How can a small protein hold on to a surface where charged arginines lie among greasy side chains and loop backbone? Each calls for a different partner: a carboxylate, a hydrocarbon or a hydrogen-bonding group. Here that surface belongs to a phosphohydrolase from Mycobacteriaceae, and the binder is a 65-residue miniprotein.

Target sequence: MTQLIDAHAVTDDVLARFHEFLGPDAQRYRNHVYRCLNYQRILLQLNVIPDDVALAWALHDIGVWTTGWDYIEPSLQYVDELASAYGVDNVERARQMVEWHHKLRPCEDRWTETFRVADRIDVSRGLIRSGVPRTDITQVVQAFPYLGFQALLVRTAASWTLKHPLHPMPMLRW

Starting binder: SPAKELLKLTVVVGVLALPDPEREAVEDYNLDDDEGLWEAYKAWPRSLGETDEAEIRRDFEEALR

Backbone model:
Amino acid sequence: MTQLIDAHAVTDDVLARFHEFLGPDAQRYRNHVYRCLNYQRILLQLNVIPDDVALAWALHDIGVWTTGWDYIEPSLQYVDELASAYGVDNVERARQMVEWHHKLRPCEDRWTETFRVADRIDVSRGLIRSGVPRTDITQVVQAFPYLGFQALLVRTAASWTLKHPLHPMPMLRW
Amino acid sequence: SPAKELLKLTVVVGVLALPDPEREAVEDYNLDDDEGLWEAYKAWPRSLGETDEAEIRRDFEEALR
Repeated sequence: MTQLIDAHAVTDDVLARFHEFLGPDAQRYRNHVYRCLNYQRILLQLNVIPDDVALAWALHDIGVWTTGWDYIEPSLQYVDELASAYGVDNVERARQMVEWHHKLRPCEDRWTETFRVADRIDVSRGLIRSGVPRTDITQVVQAFPYLGFQALLVRTAASWTLKHPLHPMPMLRW
Repeated sequence: SPAKELLKLTVVVGVLALPDPEREAVEDYNLDDDEGLWEAYKAWPRSLGETDEAEIRRDFEEALR
């Protein structure tokens, strides 16, 4: 049985900063963040997450709520603004993880690649598993239920596509 | 391959758009496995009434290239 990370001081403090923006989505976003964090640490075979990684997870999608569907650049700006407040020395790794998490091509850096893959496992509701055992995914989802996160993504993408039919997924980059 | 990664994402979107009973029927397939990817891929056209499985399979195999 894999021990889950169910709290991280940096992650939870950052999420609290954005509580007003997250509004009714606060719990579903937190659950997405903690599912991804656990998938990544399983892929890395770690029991703890460094503070820069924890910062990156909390912020990686935050731009959706503060700005909109084209959210990568706003999320990167928050990484730059908040890294020192949490004593994060490796700002560049945090930025790279956030920047690359929707890219279609693999990254050679193991932290960035496992970050990208972890998000993909979760967005796919575990249809894409990338070497994380199904039993671990089941355990993670039991601890952090989806709460309609993927349905929200589908609805948000549909709304964006109606306004921007030629650029339906602006965050997907090669 | 970039084509295969894009196909996996396309399949994910298709599955997530299915009504709950149909989505639940295919959630157990593993898209890292080509036959699992096929089973999930065909769920969307079949939900729209497509019955020509050989044609669906040809489209699938073309998308994998």

All structures and binding effects described here come from computed models of the complex, not from measurements.

At the start, the binder's first helix lies against target residues including Arg120, Ser124, Leu127 and Ile128. A binder loop, residues 27 to 32, runs along the target's Leu127 to Ser130. Each variant is built on the running best and compared with it.

## Variant 1: positions 29 and 48

What happens on changing tyrosine 29 to histidine and leucine 48 to arginine?

Result: Predicted binding is improved, and this becomes the running best. Loop residue 29 keeps its backbone hydrogen bond to the target's Arg129, while residue 48, in the third helix, has no lasting target contact in either form. The contacts do not explain the gain.

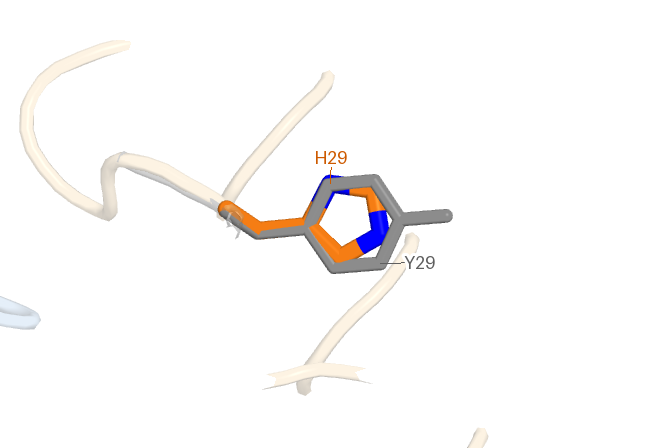
Tyrosine 29 to histidine, old side chain in gray and new in orange, with no target residue (blue in these close-ups) near enough to draw. The close-ups each come from a single predicted structure, whose polar contacts are dashed; the discussion ignores those that don't recur across predictions.

## Variant 2: positions 5 and 8

How does the first helix respond to changing glutamate 5 to tyrosine and lysine 8 to isoleucine?

Result: The predicted effect is strongly negative. Glu5 forms a salt bridge with the target's Arg120, and Lys8 only grazes its Ile128. The variant cannot be placed reliably on the target. Losing the charge pair is a plausible cause, though either replacement could contribute.

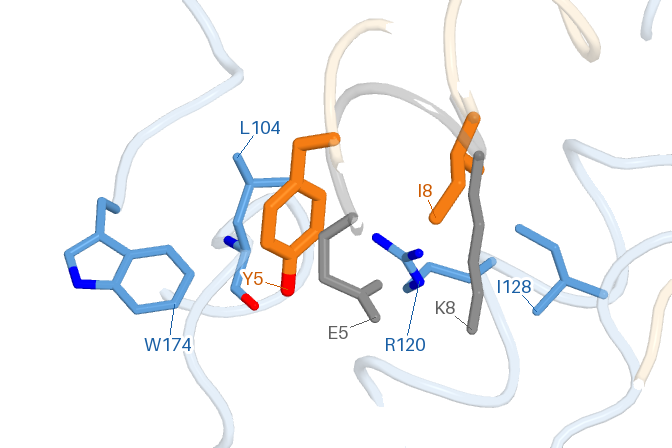
Glutamate 5 to tyrosine and lysine 8 to isoleucine, overlaid on the earlier pose, with target Leu104, Arg120, Ile128 and Trp174.

## Variant 3: positions 31 and 32

What follows from changing leucine 31 to alanine and aspartate 32 to glutamate in the loop?

Result: Predicted binding is reduced. Ala31 retains leucine's backbone hydrogen bond and packing with the target's Leu127 but no longer reaches Ile128. Asp32 bonds to the backbone of target Arg129 and Ser130; Glu32 bonds only to Ser130 and rests against it and Ile128. A few contacts appear elsewhere, but they seem not to compensate for the smaller hydrophobic side chain or the altered bonding.

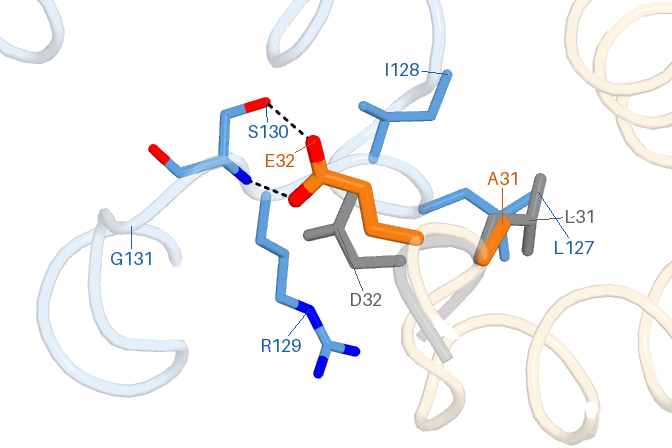
Leucine 31 to alanine and aspartate 32 to glutamate, with target residues Leu127 through Gly131.

## Variant 4: position 31

What does changing leucine 31 to tyrosine do alone?

Result: This variant is expected to be a weaker binder. Leucine nestles against the target's Leu127 and Ile128, whereas the tyrosine variant has no dependable pose. A long, flat ring with a polar tip may fit this aliphatic patch poorly.

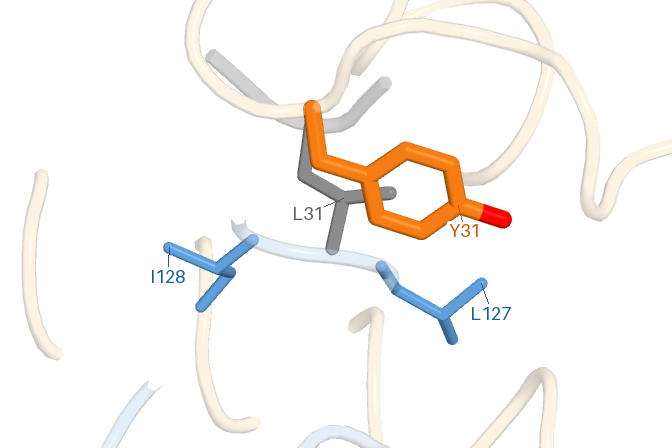
Leucine 31 to tyrosine, with target Leu127 and Ile128.

## Variant 5: position 5

What is the effect of changing glutamate 5 to valine?

Result: The predicted effect is negative. Valine packs against the target's Leu104 but gives up the salt bridge to Arg120. This lone replacement suggests that the charge pair is worth more than a small hydrophobic contact, which also fits variant 2.

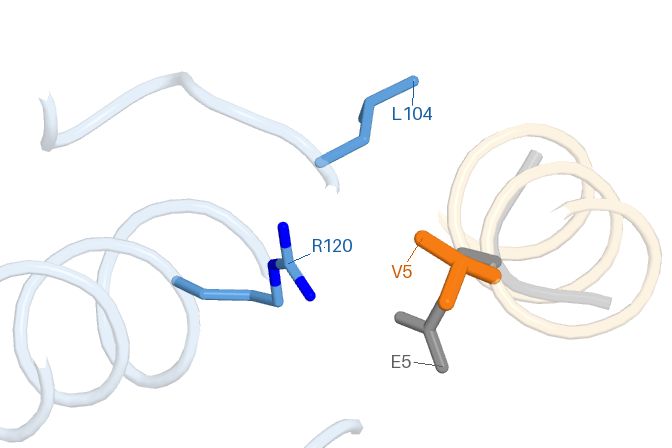
Glutamate 5 to valine, with target Leu104 and Arg120.

## Variant 6: position 16

How does changing leucine 16 to arginine affect the first helix's hold?

Result: Predicted binding is greatly reduced, and the pose becomes uncertain. Leu16 lies against the target's Arg125, whose hydrocarbon stem can serve as a packing surface. Arginine probably spoils that fit and brings two positive charges together.

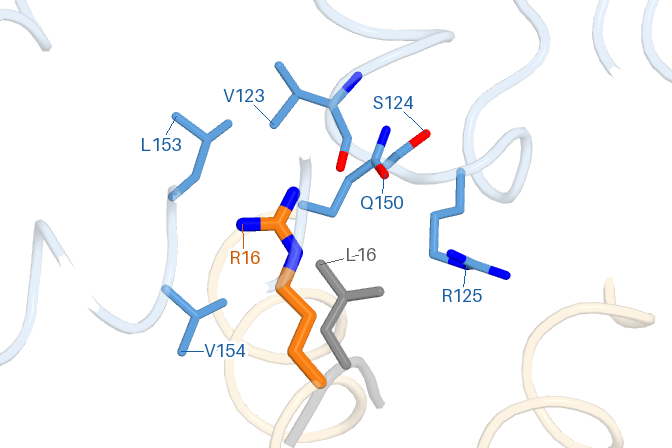
Leucine 16 to arginine, overlaid on the earlier pose, with target residues including Val123, Arg125, Gln150 and Val154.

## Variant 7: position 27

What comes of changing glutamate 27 to proline?

Result: A weaker binder is expected, with no reliable pose. Glu27 pairs with the target's Arg125 in the starting model, though in the running best it only brushes Arg125, Leu127 and Arg129. Proline removes the charge and restricts the backbone, and either could unsettle the loop.

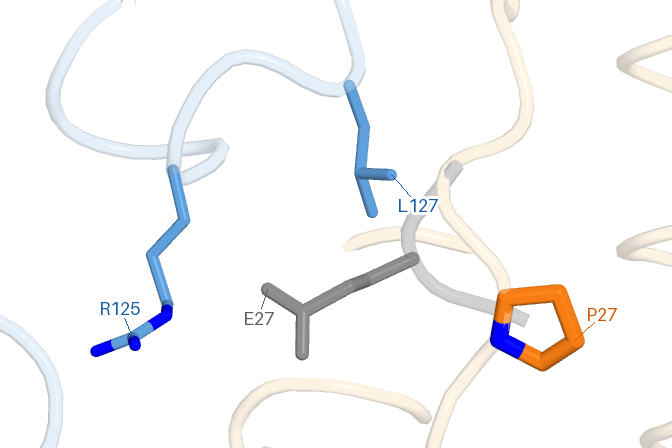
Glutamate 27 to proline, with target Arg125 and Leu127.

## Variant 8: positions 30 and 32

How does the loop fare on changing asparagine 30 to glycine and aspartate 32 to glutamate?

Result: The predicted effect is negative, despite some added packing by the first helix. Asn30 rests on the target's Arg129, which glycine hardly reaches. Glu32 keeps the hydrogen bonds to the backbone of target Arg129 and Ser130 and also leans on Arg129. Glycine may loosen the loop, but Glu32 appears in variant 3 too and could share responsibility.

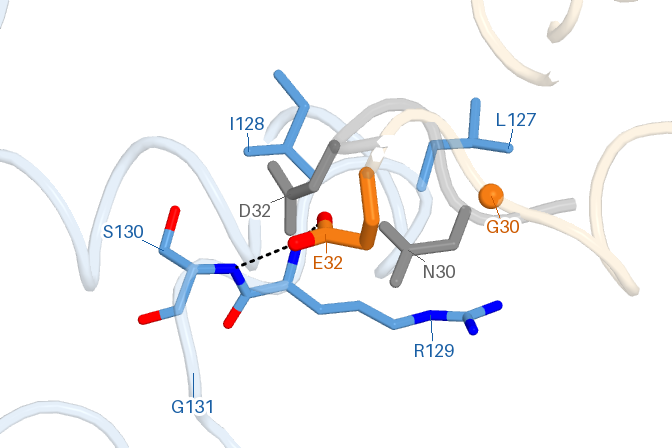
Asparagine 30 to glycine and aspartate 32 to glutamate, with target residues Leu127 through Gly131.

## Variant 9: positions 9 and 17

What happens in the first helix on changing leucine 9 to aspartate and alanine 17 to serine?

Result: This is expected to be a much stronger binder, and it becomes the running best. Residue 9 trades packing on the target's Leu104 for a salt bridge with Arg120, and the binder's Glu5 adds a backbone hydrogen bond to the same arginine. Residue 17 makes no consistent target contact before or after. A second carboxylate at Arg120 is the likeliest explanation, although the two replacements are not tested separately.

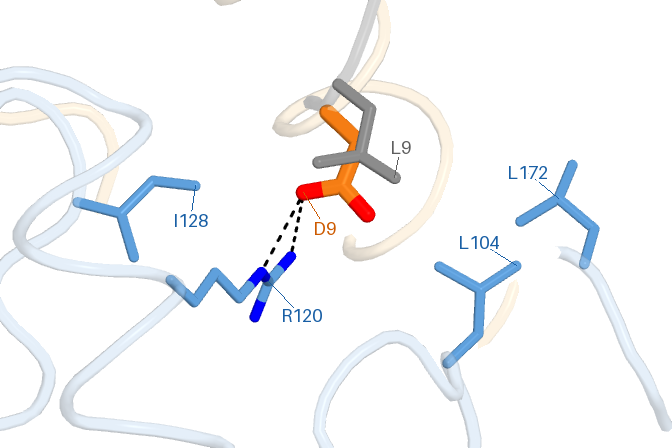
Leucine 9 to aspartate, with target Leu104, Arg120, Ile128 and Leu172.

## Variant 10: positions 15 and 26

What follows from changing valine 15 to alanine and valine 26 to leucine?

Result: Predicted binding is reduced. Val15, in the first helix, packs on the target's Leu127, but alanine scarcely meets it. Residue 26, in the second helix, only skims Leu127 in either form. The binder's Glu27 loses its salt bridge to Arg125 while gaining a backbone bond to Arg129, and its Asp28 loses a backbone bond to Arg129 and packing on Arg134. Thinner packing around Leu127 may shift the loop.

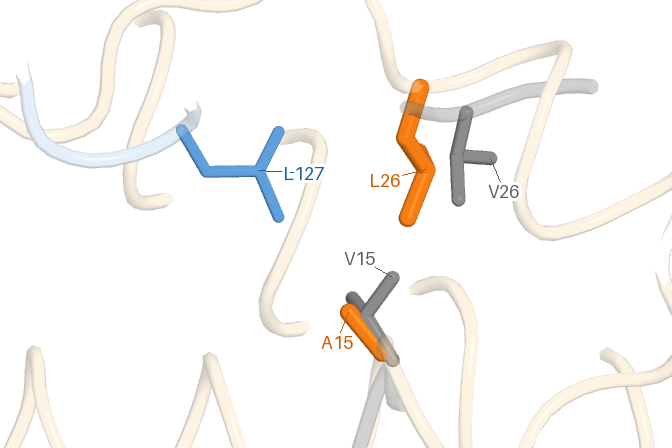
Valine 15 to alanine and valine 26 to leucine, with target Leu127.

## Variant 11: positions 9 and 16

What is the effect of changing aspartate 9 to glutamate and leucine 16 to asparagine?

Result: The variant is expected to bind more weakly. Glu9 keeps the salt bridge to the target's Arg120 and adds packing on Leu104. Leu16 packs on target Arg125 and Gln150; Asn16 stays against Gln150 but instead hydrogen-bonds to Arg125 and the backbone of Val123. Together with variant 6, this suggests that position 16 prefers a hydrophobic side chain, though the longer acid at 9 may also cost something.

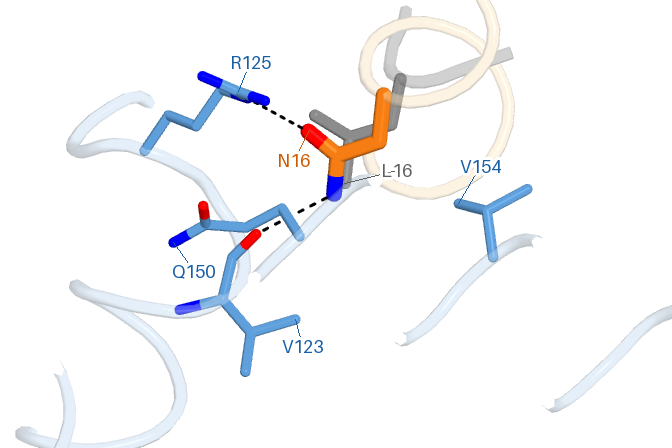
Leucine 16 to asparagine, with target Val123, Arg125, Gln150 and Val154.

## Variant 12: positions 26 and 28

What comes of changing valine 26 to alanine and aspartate 28 to isoleucine?

Result: The predicted effect is strongly negative, and no trustworthy pose emerges. Val26 has only a glancing contact with the target's Leu127. Asp28 does more, forming a backbone hydrogen bond to target Arg129 and both packing and pairing with Arg134. Isoleucine cannot make that salt bridge, so it is the likelier cause.

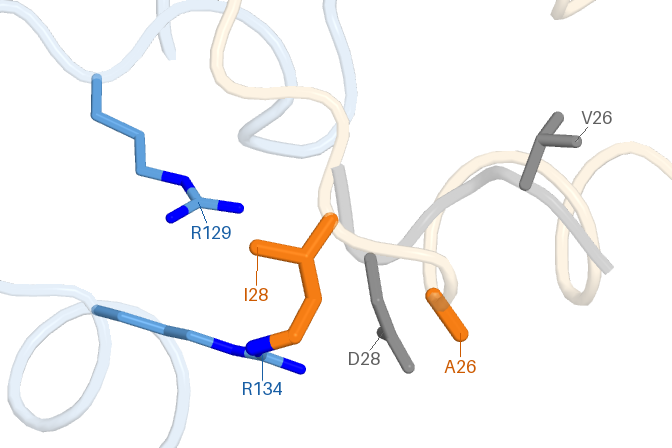
Valine 26 to alanine and aspartate 28 to isoleucine, with target Arg129 and Arg134.

## Variant 13: position 50

What does changing glutamate 50 to arginine do?

Result: The predicted effect is positive, making this the running best. Neither side chain at this loop position holds a contact with the target, so the interface offers no direct explanation.

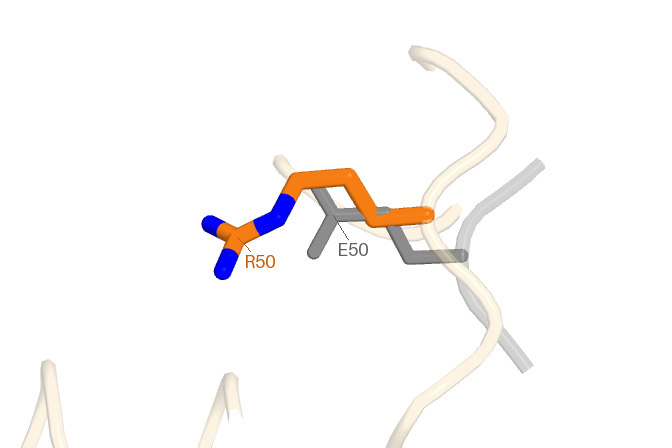
Glutamate 50 to arginine, with no target residue near enough to draw.

## Variant 14: position 10

What happens on changing threonine 10 to serine?

Result: Predicted binding is essentially unchanged, and the running best stays. This first-helix position has no regular target contact with either residue, so losing a methyl group appears to matter little.

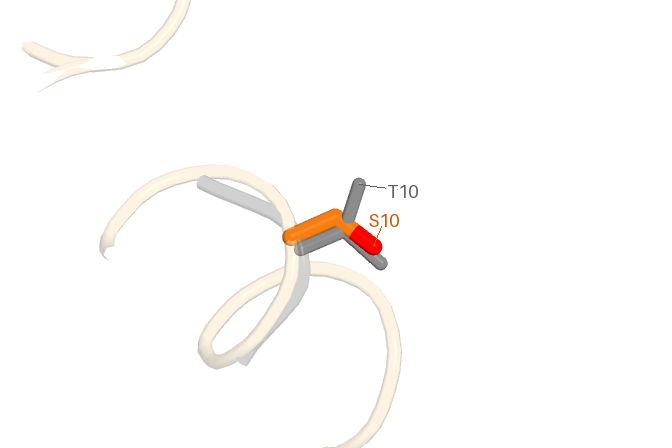
Threonine 10 to serine, with no target residue in range.

## Variant 15: positions 27 and 30

How does the loop respond to changing glutamate 27 to aspartate and asparagine 30 to glutamate?

Result: A much weaker binder is expected, and its placement is uncertain. In the running best, Glu27 forms a salt bridge with the target's Arg125 and Asn30 packs on Arg129. Aspartate may be too short for that bridge, or Glu30 may disturb an already acidic loop. Extra negative charge alone does not seem to satisfy these arginines.

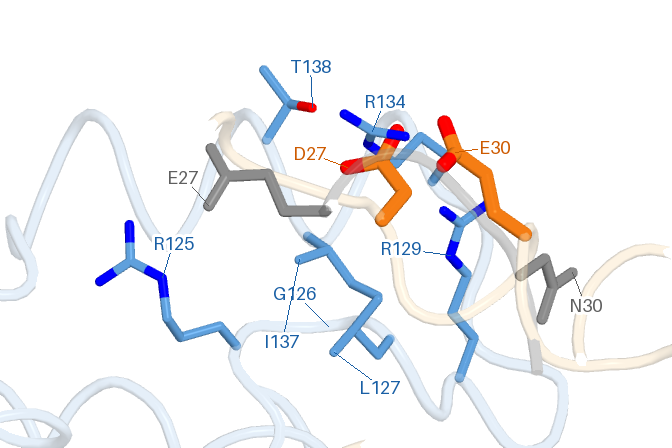
Glutamate 27 to aspartate and asparagine 30 to glutamate, overlaid on the earlier pose, with target residues including Arg125, Leu127, Arg129 and Arg134.

## Variant 16: positions 10 and 35

What follows from changing threonine 10 to serine and glutamate 35 to aspartate?

Result: The predicted effect is about neutral, leaving the running best in place. Both replacements are conservative, and neither residue 10 nor residue 35, in the third helix, engages the target steadily before or after.

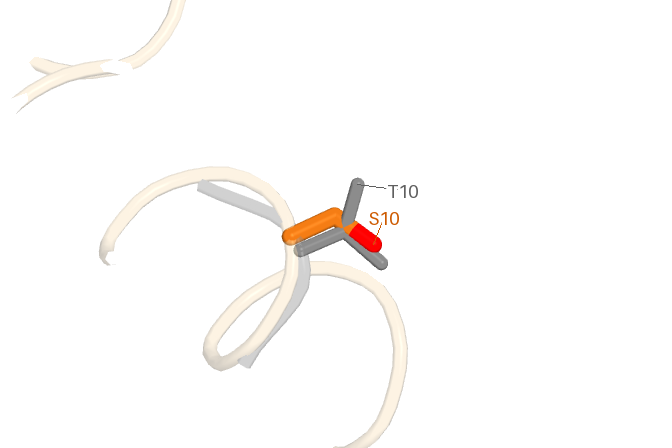
Threonine 10 to serine, with no target residue close enough to show.

## What this target wants

The best design overall is variant 13, which carries Asp9, Ser17, His29, Arg48 and Arg50. It is predicted to bind much more strongly than the starting design, and its interface is modelled with confidence.

Final binder: SPAKELLKDTVVVGVLSLPDPEREAVEDHNLDDDEGLWEAYKAWPRSRGRTDEAEIRRDFEEALR

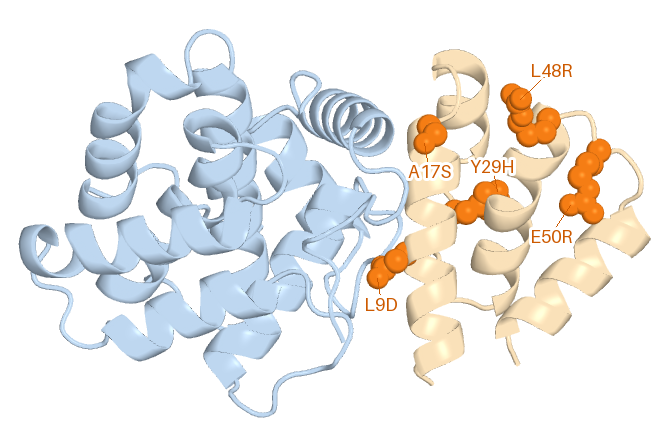
The final complex, target in pale blue and binder in pale orange, with side chains that differ from the start as orange spheres.

The predictions favor well-placed acids facing the target's arginines: binder Glu5 and Asp9 at Arg120, Glu27 at Arg125, and Asp28 at Arg134. They also favor aliphatic packing, with binder Val15 and Leu31 on the target's Leu127 and Ile128 patch, and Leu16 against Arg125 and Gln150. The binder's Pro2 on target Trp174 and Val12 on Ser124 and Ile128 add packing, but neither is varied.

In the binder's loop, the models favor keeping Asn30 against target Arg129, the backbone bond from Leu31 to Leu127, and Asp32 bonded to the backbone of Arg129 and Ser130. Positions 10 and 35 tolerate conservative replacements, while the gains that come with His29, Arg48 and Arg50 remain unexplained.

The clearest things to avoid, each predicted to weaken binding on its own, are valine in place of the acid at 5, arginine at 16, proline at 27 and tyrosine at 31. Paired replacements also caution against shrinking the side chains at 15, 27, 30 or 31, making 16 polar, removing the acid at 28, adding one at 30, or lengthening the one at 32.